# A nanobody interface with a bacterial DUF192 protein

The target is a bacterial protein containing a DUF192 domain. Its binding site combines a helix, strands and loops, with many hydrophobic side chains.

Target sequence: MAGRRAVHERTGKVLAEKLEMPRTFIGRGIGLMFRRTLEPGRGMWIAPCNGIHMMFMSFAIDAVFLDGRERVRKVYRNLPAWWGVVWLEWGAHSVLELPSGSTAGIDLQPGDRVVIA

Starting nanobody: EVQLAESGGGLVEPGGSLRLSCAASGRVTSNTGVGWGRQAPGKQRELVATISNLLPISYVDSVKGRFTISRDNAKNTVYLQMNSLKPEDTAVYYCNAWLINGRVFTLESWGQGTQVTVSS

In silico complex, binder last:
């Protein structure tokens, strides 16, 4: 329904204009699995999450893992469809799944805050 | 919630062996995975090995062929057999439990850690 906007606080650069936020257990498990594409500026914020796999995905993504205070823990750029996996990110609480390339040119450093509103 | 009790750490010579145990209790389900992580001094914590009902067993490259993860479902216990130990394996080893939900993994709990020291 209503999406959230994600902004990298330190640089002011926009990561996403309209994030989906699955609210059910099953919705979080599915994530973006049934999508054919993901438009620029869109994405999904999944919580709780410490890792993901890309099996049955139709496209690569950029994945930004955040802690419980929405600070960057790890960024995976161009995580490939089908073969991509992040087993466990220690200290992560959530992930932003964004179109591949969404983090290009954005200096996301561990500890940086992402404002999601 | 899953409760974890670790044992088996200690001091061992290079080339030696240790067997770590992680007893799991509480809400253990078919979607519960168990793993071992480690943190060496001055290093980030890393995943070492995982075992679950749903996904293949996984090892970090540096331990393949030397470490074996296994489980005894009757005891809800997961073991990490560590052979041919090297000084670089020195770390605090943590047992952890995690839930598999479709594409998503979530960490459910972890133990207090057990020290493994490999030195001459």
């Amino acid at each position: 329904m209503a999406g959230r906007r994600a902004v990298h606080e330190r640089t002011g650069k926009v990561l996403a204009e309209k994030l989906e936020m699955p609210r059910t257990f099953i919705g979080r498990g599915i994530g973006l699995m049934f999508r054919r594409t993901l438009e620029p500026g869109r994405g999904m914020w999944i919580a709780p999450c410490n890792g993901i796999h890309m099996m049955f995905m139709s496209f690569a993504i950029d994945a930004v893992f955040l802690d419980g205070r929405e600070r960057v823990r790890k960024v995976y750029r161009n995580l490939p469809a089908w073969w991509g996996v992040v087993w466990l990110e220690w200290g992560a609480h959530s992930v932003l799944e964004l179109p591949s390339g969404s983090t290009a040119g954005i200096d996301l450093q561990p500890g940086d805050r992402v404002v999601i509103a | 919630e899953v409760q974890l009790a670790e044992s088996g750490g200690g001091l061992v010579e290079p080339g030696g062996s240790l067997r770590l145990s992680c007893a799991a209790s509480g809400r253990v389900t078919s979607n519960t995975g168990v793993g071992w992580g480690r943190q060496a001094p001055g290093k980030q914590r890393e995943l070492v090995a995982t075992i679950s009902n749903l996904l293949p067993i996984s090892y970090v490259d540096s331990v393949k062929g030397r470490f074996t993860i296994s489980r005894d479902n009757a005891k809800n216990t997961v073991y990490l057999q560590m052979n041919s130990l090297k000084p670089e394996d020195t770390a605090v080893y943590y047992c952890n439990a995690w839930l598999i939900n479709g594409r998503v993994f979530t960490l459910e709990s972890w133990g207090q850690g057990t020290q493994v020291t490999v030195s001459s």

All structures and changes in binding here come from computation, not measurement. Residues are numbered sequentially along each chain, without an antibody numbering scheme. Initially, the nanobody's third binding loop, CDR3, runs along target Asn50 to His53, while CDR2 lies against target Trp87. Each variant is made from, and compared with, the best design so far.

## CDR3 at the target's helix and strand

Val28Ile, Trp98Tyr and Arg103Lys together improve predicted binding. Binder position 28, in CDR1, makes no lasting target contact either way. In CDR3, the smaller Tyr98 keeps target Leu88 but leaves Trp87. Lysine retains arginine's salt bridge to target Glu97 and backbone pairing with Gly29 and His53, trading an additional hydrogen bond to His53 for contact with Ile30. No substitution can be credited alone, and all three are carried forward.

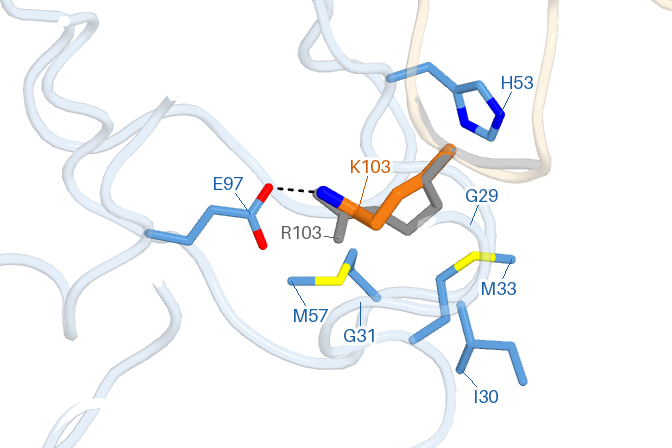
Arg103Lys, with the old side chain gray, the new one orange, and target residues including Ile30, His53 and Glu97 blue. Dashes in these pictures mark polar contacts in a single prediction; only those that persist from model to model count as bonds in the text.

When Leu99Trp and Gly102Asn are introduced into CDR3, the modelled complex is weaker. Tryptophan still meets target Phe25, and asparagine keeps the backbone hydrogen bond to target His53 while adding contacts with Gly29 and Met33. Binder framework residue Leu47 loses target Trp90. The larger side chains may strain the loop, but the contacts give no clear explanation.

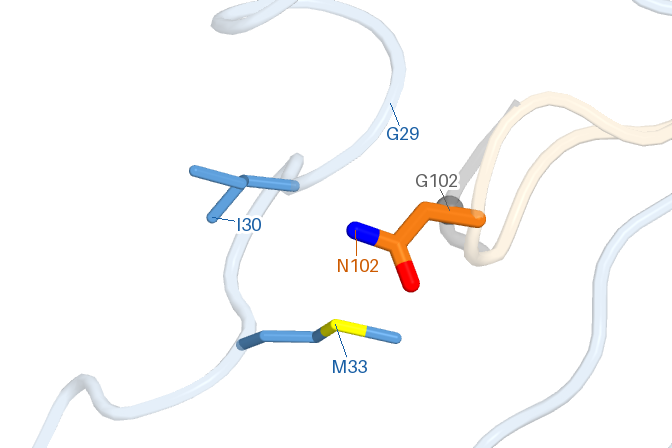
Gly102Asn beside target Gly29, Ile30 and Met33.

Predicted binding under Leu55Ser, Lys103Asn and Phe105Trp is greatly impaired. In CDR2, serine gives up leucine's contacts with target His53 and Trp87. Neutral Asn103 hydrogen-bonds to the target backbone at His53 and Met55 but loses the Glu97 salt bridge. Trp105 keeps most of phenylalanine's contacts, apart from target Ile52. Lost charge pairing and poorer hydrophobic fit could both contribute.

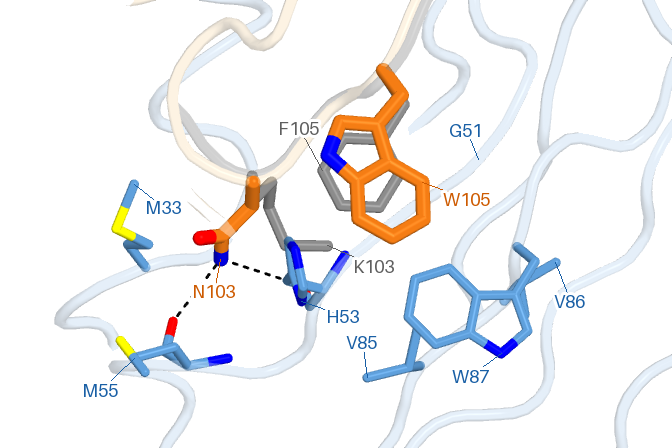
Lys103Asn and Phe105Trp among target Met33, His53, Met55 and Trp87.

Ser58Ile with Asn101Leu weakens computed binding. In CDR2, Ser58 hydrogen-bonds to target Trp87, and in CDR3, Asn101 does so to the backbone of target Phe25. Their hydrocarbon replacements touch the same residues but cannot form these bonds, a plausible cause of the decline. Binder Leu99 and Val104 also lose target Phe25 and Ile46, respectively.

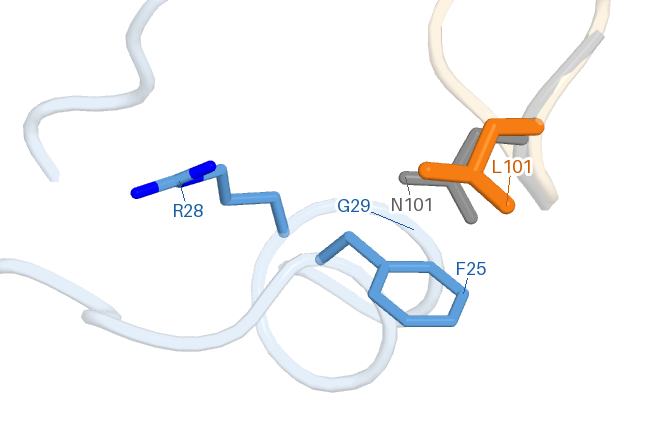
Asn101Leu near target Phe25, Arg28 and Gly29.

With Tyr98Trp and Lys103Gly, the complex is predicted to be weaker. The restored tryptophan touches target Trp87 instead of Leu88. Glycine preserves the backbone pairing, but has no side chain to lie against target Ile30, Met33, His53 and Met57 or to reach Glu97. This suggests that lysine contributes more than its backbone.

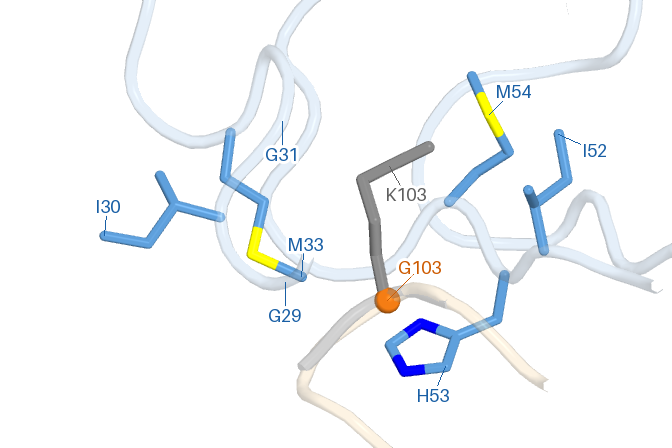
Lys103Gly with target Gly29, Ile30, Met33 and His53.

## CDR3 around target Gly51

Binding under Asn101Asp, Gly102Lys and Phe105Asp is expected to be severely impaired. No reliable bound arrangement emerges, so the new contacts are unknown. Beforehand, binder Phe105 rests against target Gly51 to His53 and Val85 to Trp87. Burying aspartate's charge in that largely hydrophobic space would probably be costly, though the other new charges may matter too.

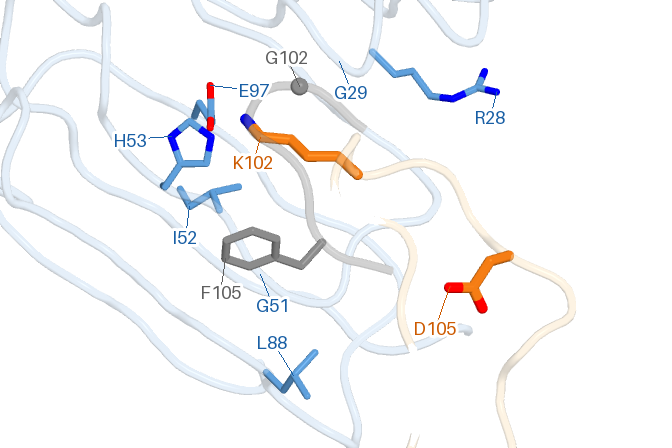
Phe105Asp and Gly102Lys laid onto the earlier design's pose, near target Gly29, Gly51 and His53.

Leu55Phe, Phe105Val and Thr106Ala sharply weaken predicted binding, and this variant cannot be placed confidently either. Valine is hydrophobic but probably too short to fill the space of the Phe105 ring. Alanine offers less surface where binder Thr106 touches target Pro48, while Phe55 adds bulk where leucine meets target His53 and Trp87. Their separate effects are unknown.

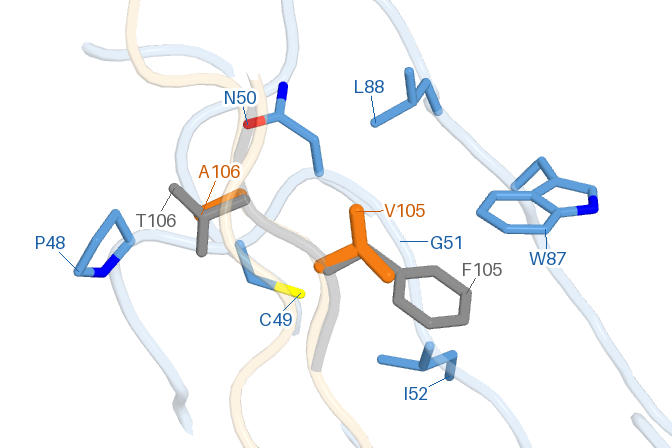
Phe105Val and Thr106Ala with target Pro48, Gly51, Ile52 and Trp87.

When Val104Phe and Phe105Ile are introduced, the computed complex is much weaker, and its geometry is uncertain. Binder Val104 originally fits against target Ile46 and Cys49. The pair effectively moves the aromatic ring one position earlier, which may crowd valine's site while underfilling phenylalanine's. Neighbouring side chains in an extended backbone point opposite ways, so one cannot readily replace the other.

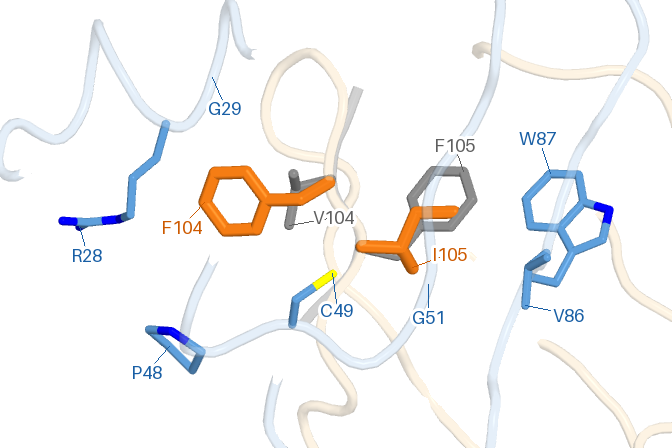
Val104Phe and Phe105Ile near target Cys49, Gly51, Val86 and Trp87.

Predicted binding under Val34Met and Lys103Arg is essentially preserved. Binder position 34, in CDR1, has no persistent target contact before or after. Arginine keeps the salt bridge to target Glu97, regains its extra hydrogen bond to His53 and loses Ile30. Either long, positive side chain therefore seems suitable. Neither substitution is carried forward.

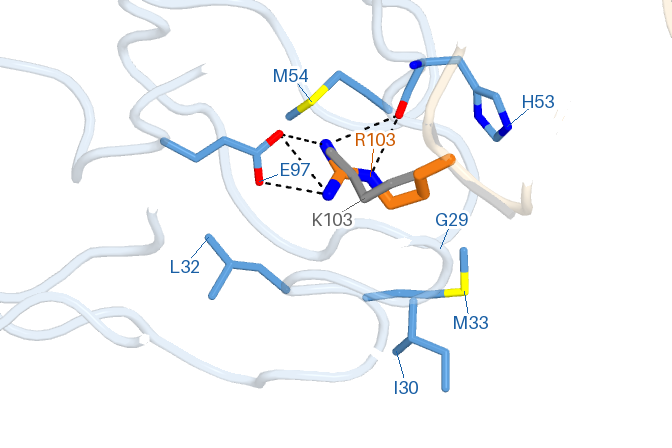
Lys103Arg beside target Ile30, Met33, His53 and Glu97.

Leu99Val with Val104Glu greatly weakens modelled binding. The shorter Val99 no longer holds contact with target Phe25. Glu104 only grazes its target neighbours, including Arg28, Ile46 and Cys49, and forms no salt bridge to offset the likely cost of shedding water. Binder Lys103 also stops resting against target His53.

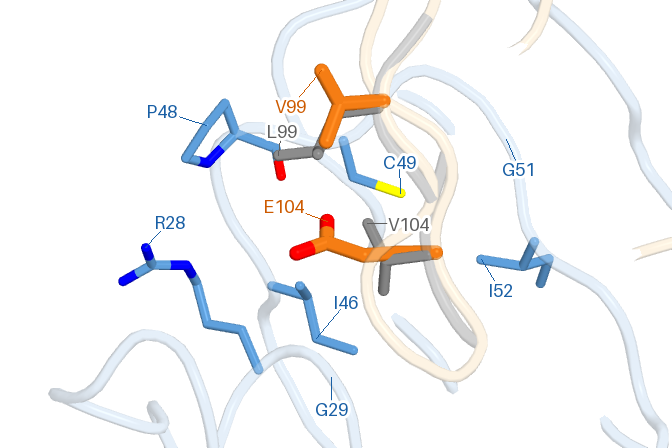
Val104Glu and Leu99Val with target Arg28, Ile46, Pro48 and Cys49.

Once Leu99Met, Lys103Gly and Phe105Leu are introduced, the predicted complex is weaker. Methionine maintains contact with target Phe25, but glycine again forfeits lysine's packing and salt bridge. Leu105 gains target Leu88 while losing His53, Val85 and Val86. Backbone hydrogen bonds survive at binder positions 103 and 105, which points to the side chains as the likely cause.

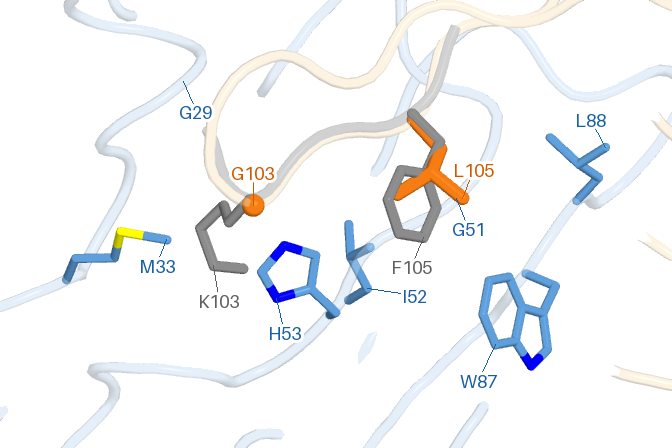
Phe105Leu and Lys103Gly among target Met33, His53, Trp87 and Leu88.

## CDR2 and CDR3 at target Trp87 and Pro48

Computed binding under Ser58Asp and Thr106Leu is improved. Aspartate, like serine, touches and hydrogen-bonds to target Trp87, and its charged group may be a better acceptor. Leucine presents a larger nonpolar surface, which plausibly suits the ring of target Pro48. Nearby, binder Leu107 gains target Leu88, while binder Val104 loses target Ile46. Either substitution could account for the gain, and both join the best design so far.

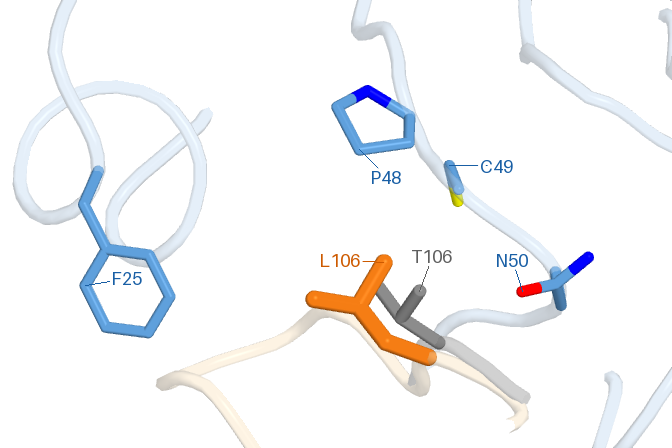
Thr106Leu beside target Phe25, Pro48, Cys49 and Asn50.

Thr50Ile, Val104Phe and Phe105Leu together severely weaken predicted binding, leaving no dependable model of the complex. Before the change, Thr50 in CDR2 touches target Trp87, and binder Val104 touches target Cys49. Enlarging position 104 while removing the ring at 105 again accompanies a large loss, consistent with a shape mismatch, although Ile50 may contribute.

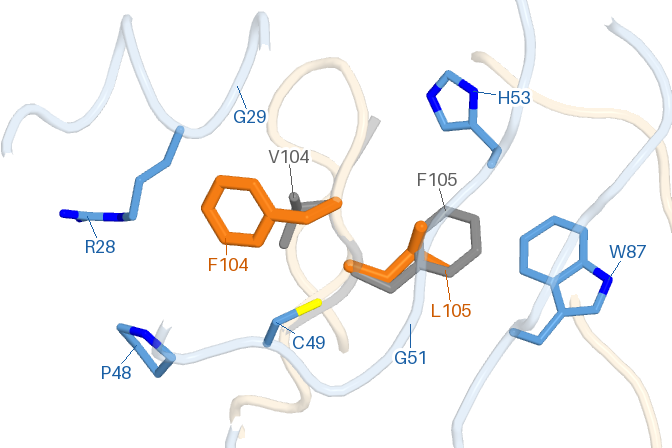
Phe105Leu and Val104Phe near target Cys49, Gly51, His53 and Trp87.

When Leu55Phe and Phe105Met are introduced, the modelled complex is weaker. Phe55 meets target His53 and Trp87, just as leucine does. Met105 retains backbone pairing with target Asn50 and Gly51 but loses Val85 and Val86. A flexible, narrow side chain apparently covers this surface less well than a flat ring.

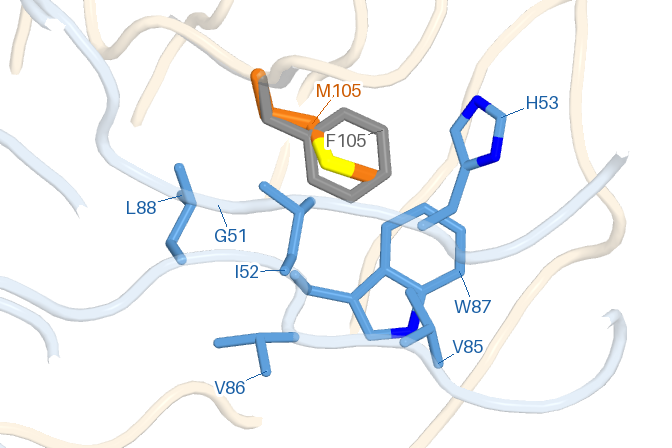
Phe105Met with target Gly51, His53, Val85, Val86 and Trp87.

Binding under Ser52Gln and Phe105Met is predicted to be impaired. In CDR2, glutamine reaches target Trp87, whereas serine has no stable target contact. Met105 again loses target Val85 and Val86, and here Ile52 as well. Methionine is the common suspect in this variant and the previous one, though neither tests it alone.

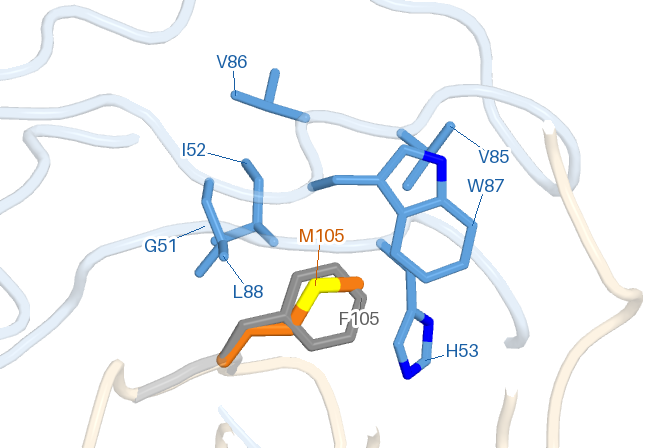
Phe105Met among target Ile52, Val85, Val86 and Leu88.

Thr50Ile with Leu55Trp weakens computed binding. Isoleucine keeps threonine's contact with target Trp87, and tryptophan adds target Met55 to leucine's contacts with His53 and Trp87. These contacts do not explain the loss, although extra bulk in CDR2 may be awkward to accommodate.

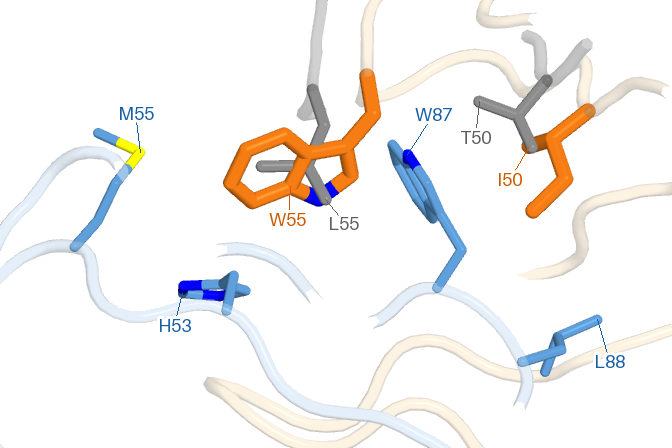
Leu55Trp and Thr50Ile beside target His53, Met55, Trp87 and Leu88.

With Lys103Tyr and Phe105Thr, the complex is expected to be far weaker, and the nanobody has no trustworthy placement. Tyrosine lacks the positive charge that pairs with target Glu97, while small, polar threonine is unlikely to cover the surface from target Ile52 to Trp87. The variant probably removes an electrostatic and a hydrophobic anchor at once.

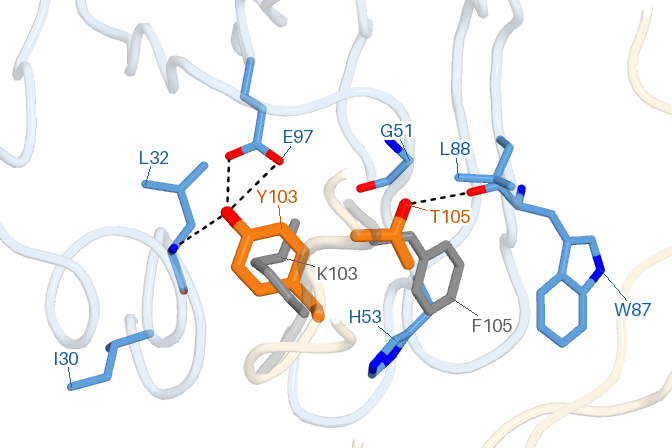
Lys103Tyr and Phe105Thr with target Ile30, His53, Trp87 and Glu97.

## The whole interface

The best design overall carries Val28Ile, Ser58Asp, Trp98Tyr, Arg103Lys and Thr106Leu. It is predicted to bind better than the starting nanobody, with moderate confidence in the modelled interface.

Final sequence: EVQLAESGGGLVEPGGSLRLSCAASGRITSNTGVGWGRQAPGKQRELVATISNLLPIDYVDSVKGRFTISRDNAKNTVYLQMNSLKPEDTAVYYCNAYLINGKVFLLESWGQGTQVTVSS

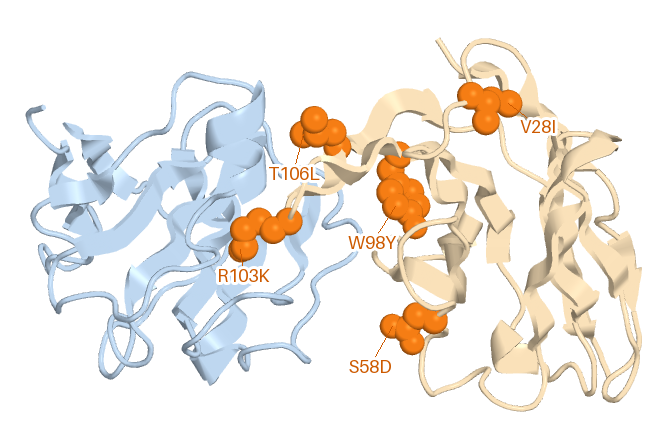
The final complex, with the target pale blue, the binder pale orange, and side chains that differ from the start as orange spheres.

The predictions favor a CDR3 whose backbone pairs with target Gly29, Asn50, Gly51 and His53, with binder positions 103 to 105 at the core. Position 103 suits lysine or arginine, long enough to lie along target Met33 and Met57 and pair with Glu97. Position 104 suits a compact hydrophobe such as valine. Position 105 suits phenylalanine: every variant replacing it fares worse, although each also carries other substitutions.

Around this core, the predictions favor hydrogen-bonding side chains at binder positions 58 and 101, facing target Trp87 and the backbone of Phe25. They also favor leucine at binder positions 55, 99 and 106, against target Trp87, Phe25 and Pro48, respectively. These preferences likewise rest on combined substitutions.

The changes to avoid, as modelled, are removing the positive charge at binder position 103, placing negative charge at 104 or 105, and adding large aromatic rings at 55, 99 or 104. This largely hydrophobic site appears to reward matching shape and well-placed polar groups more than added bulk.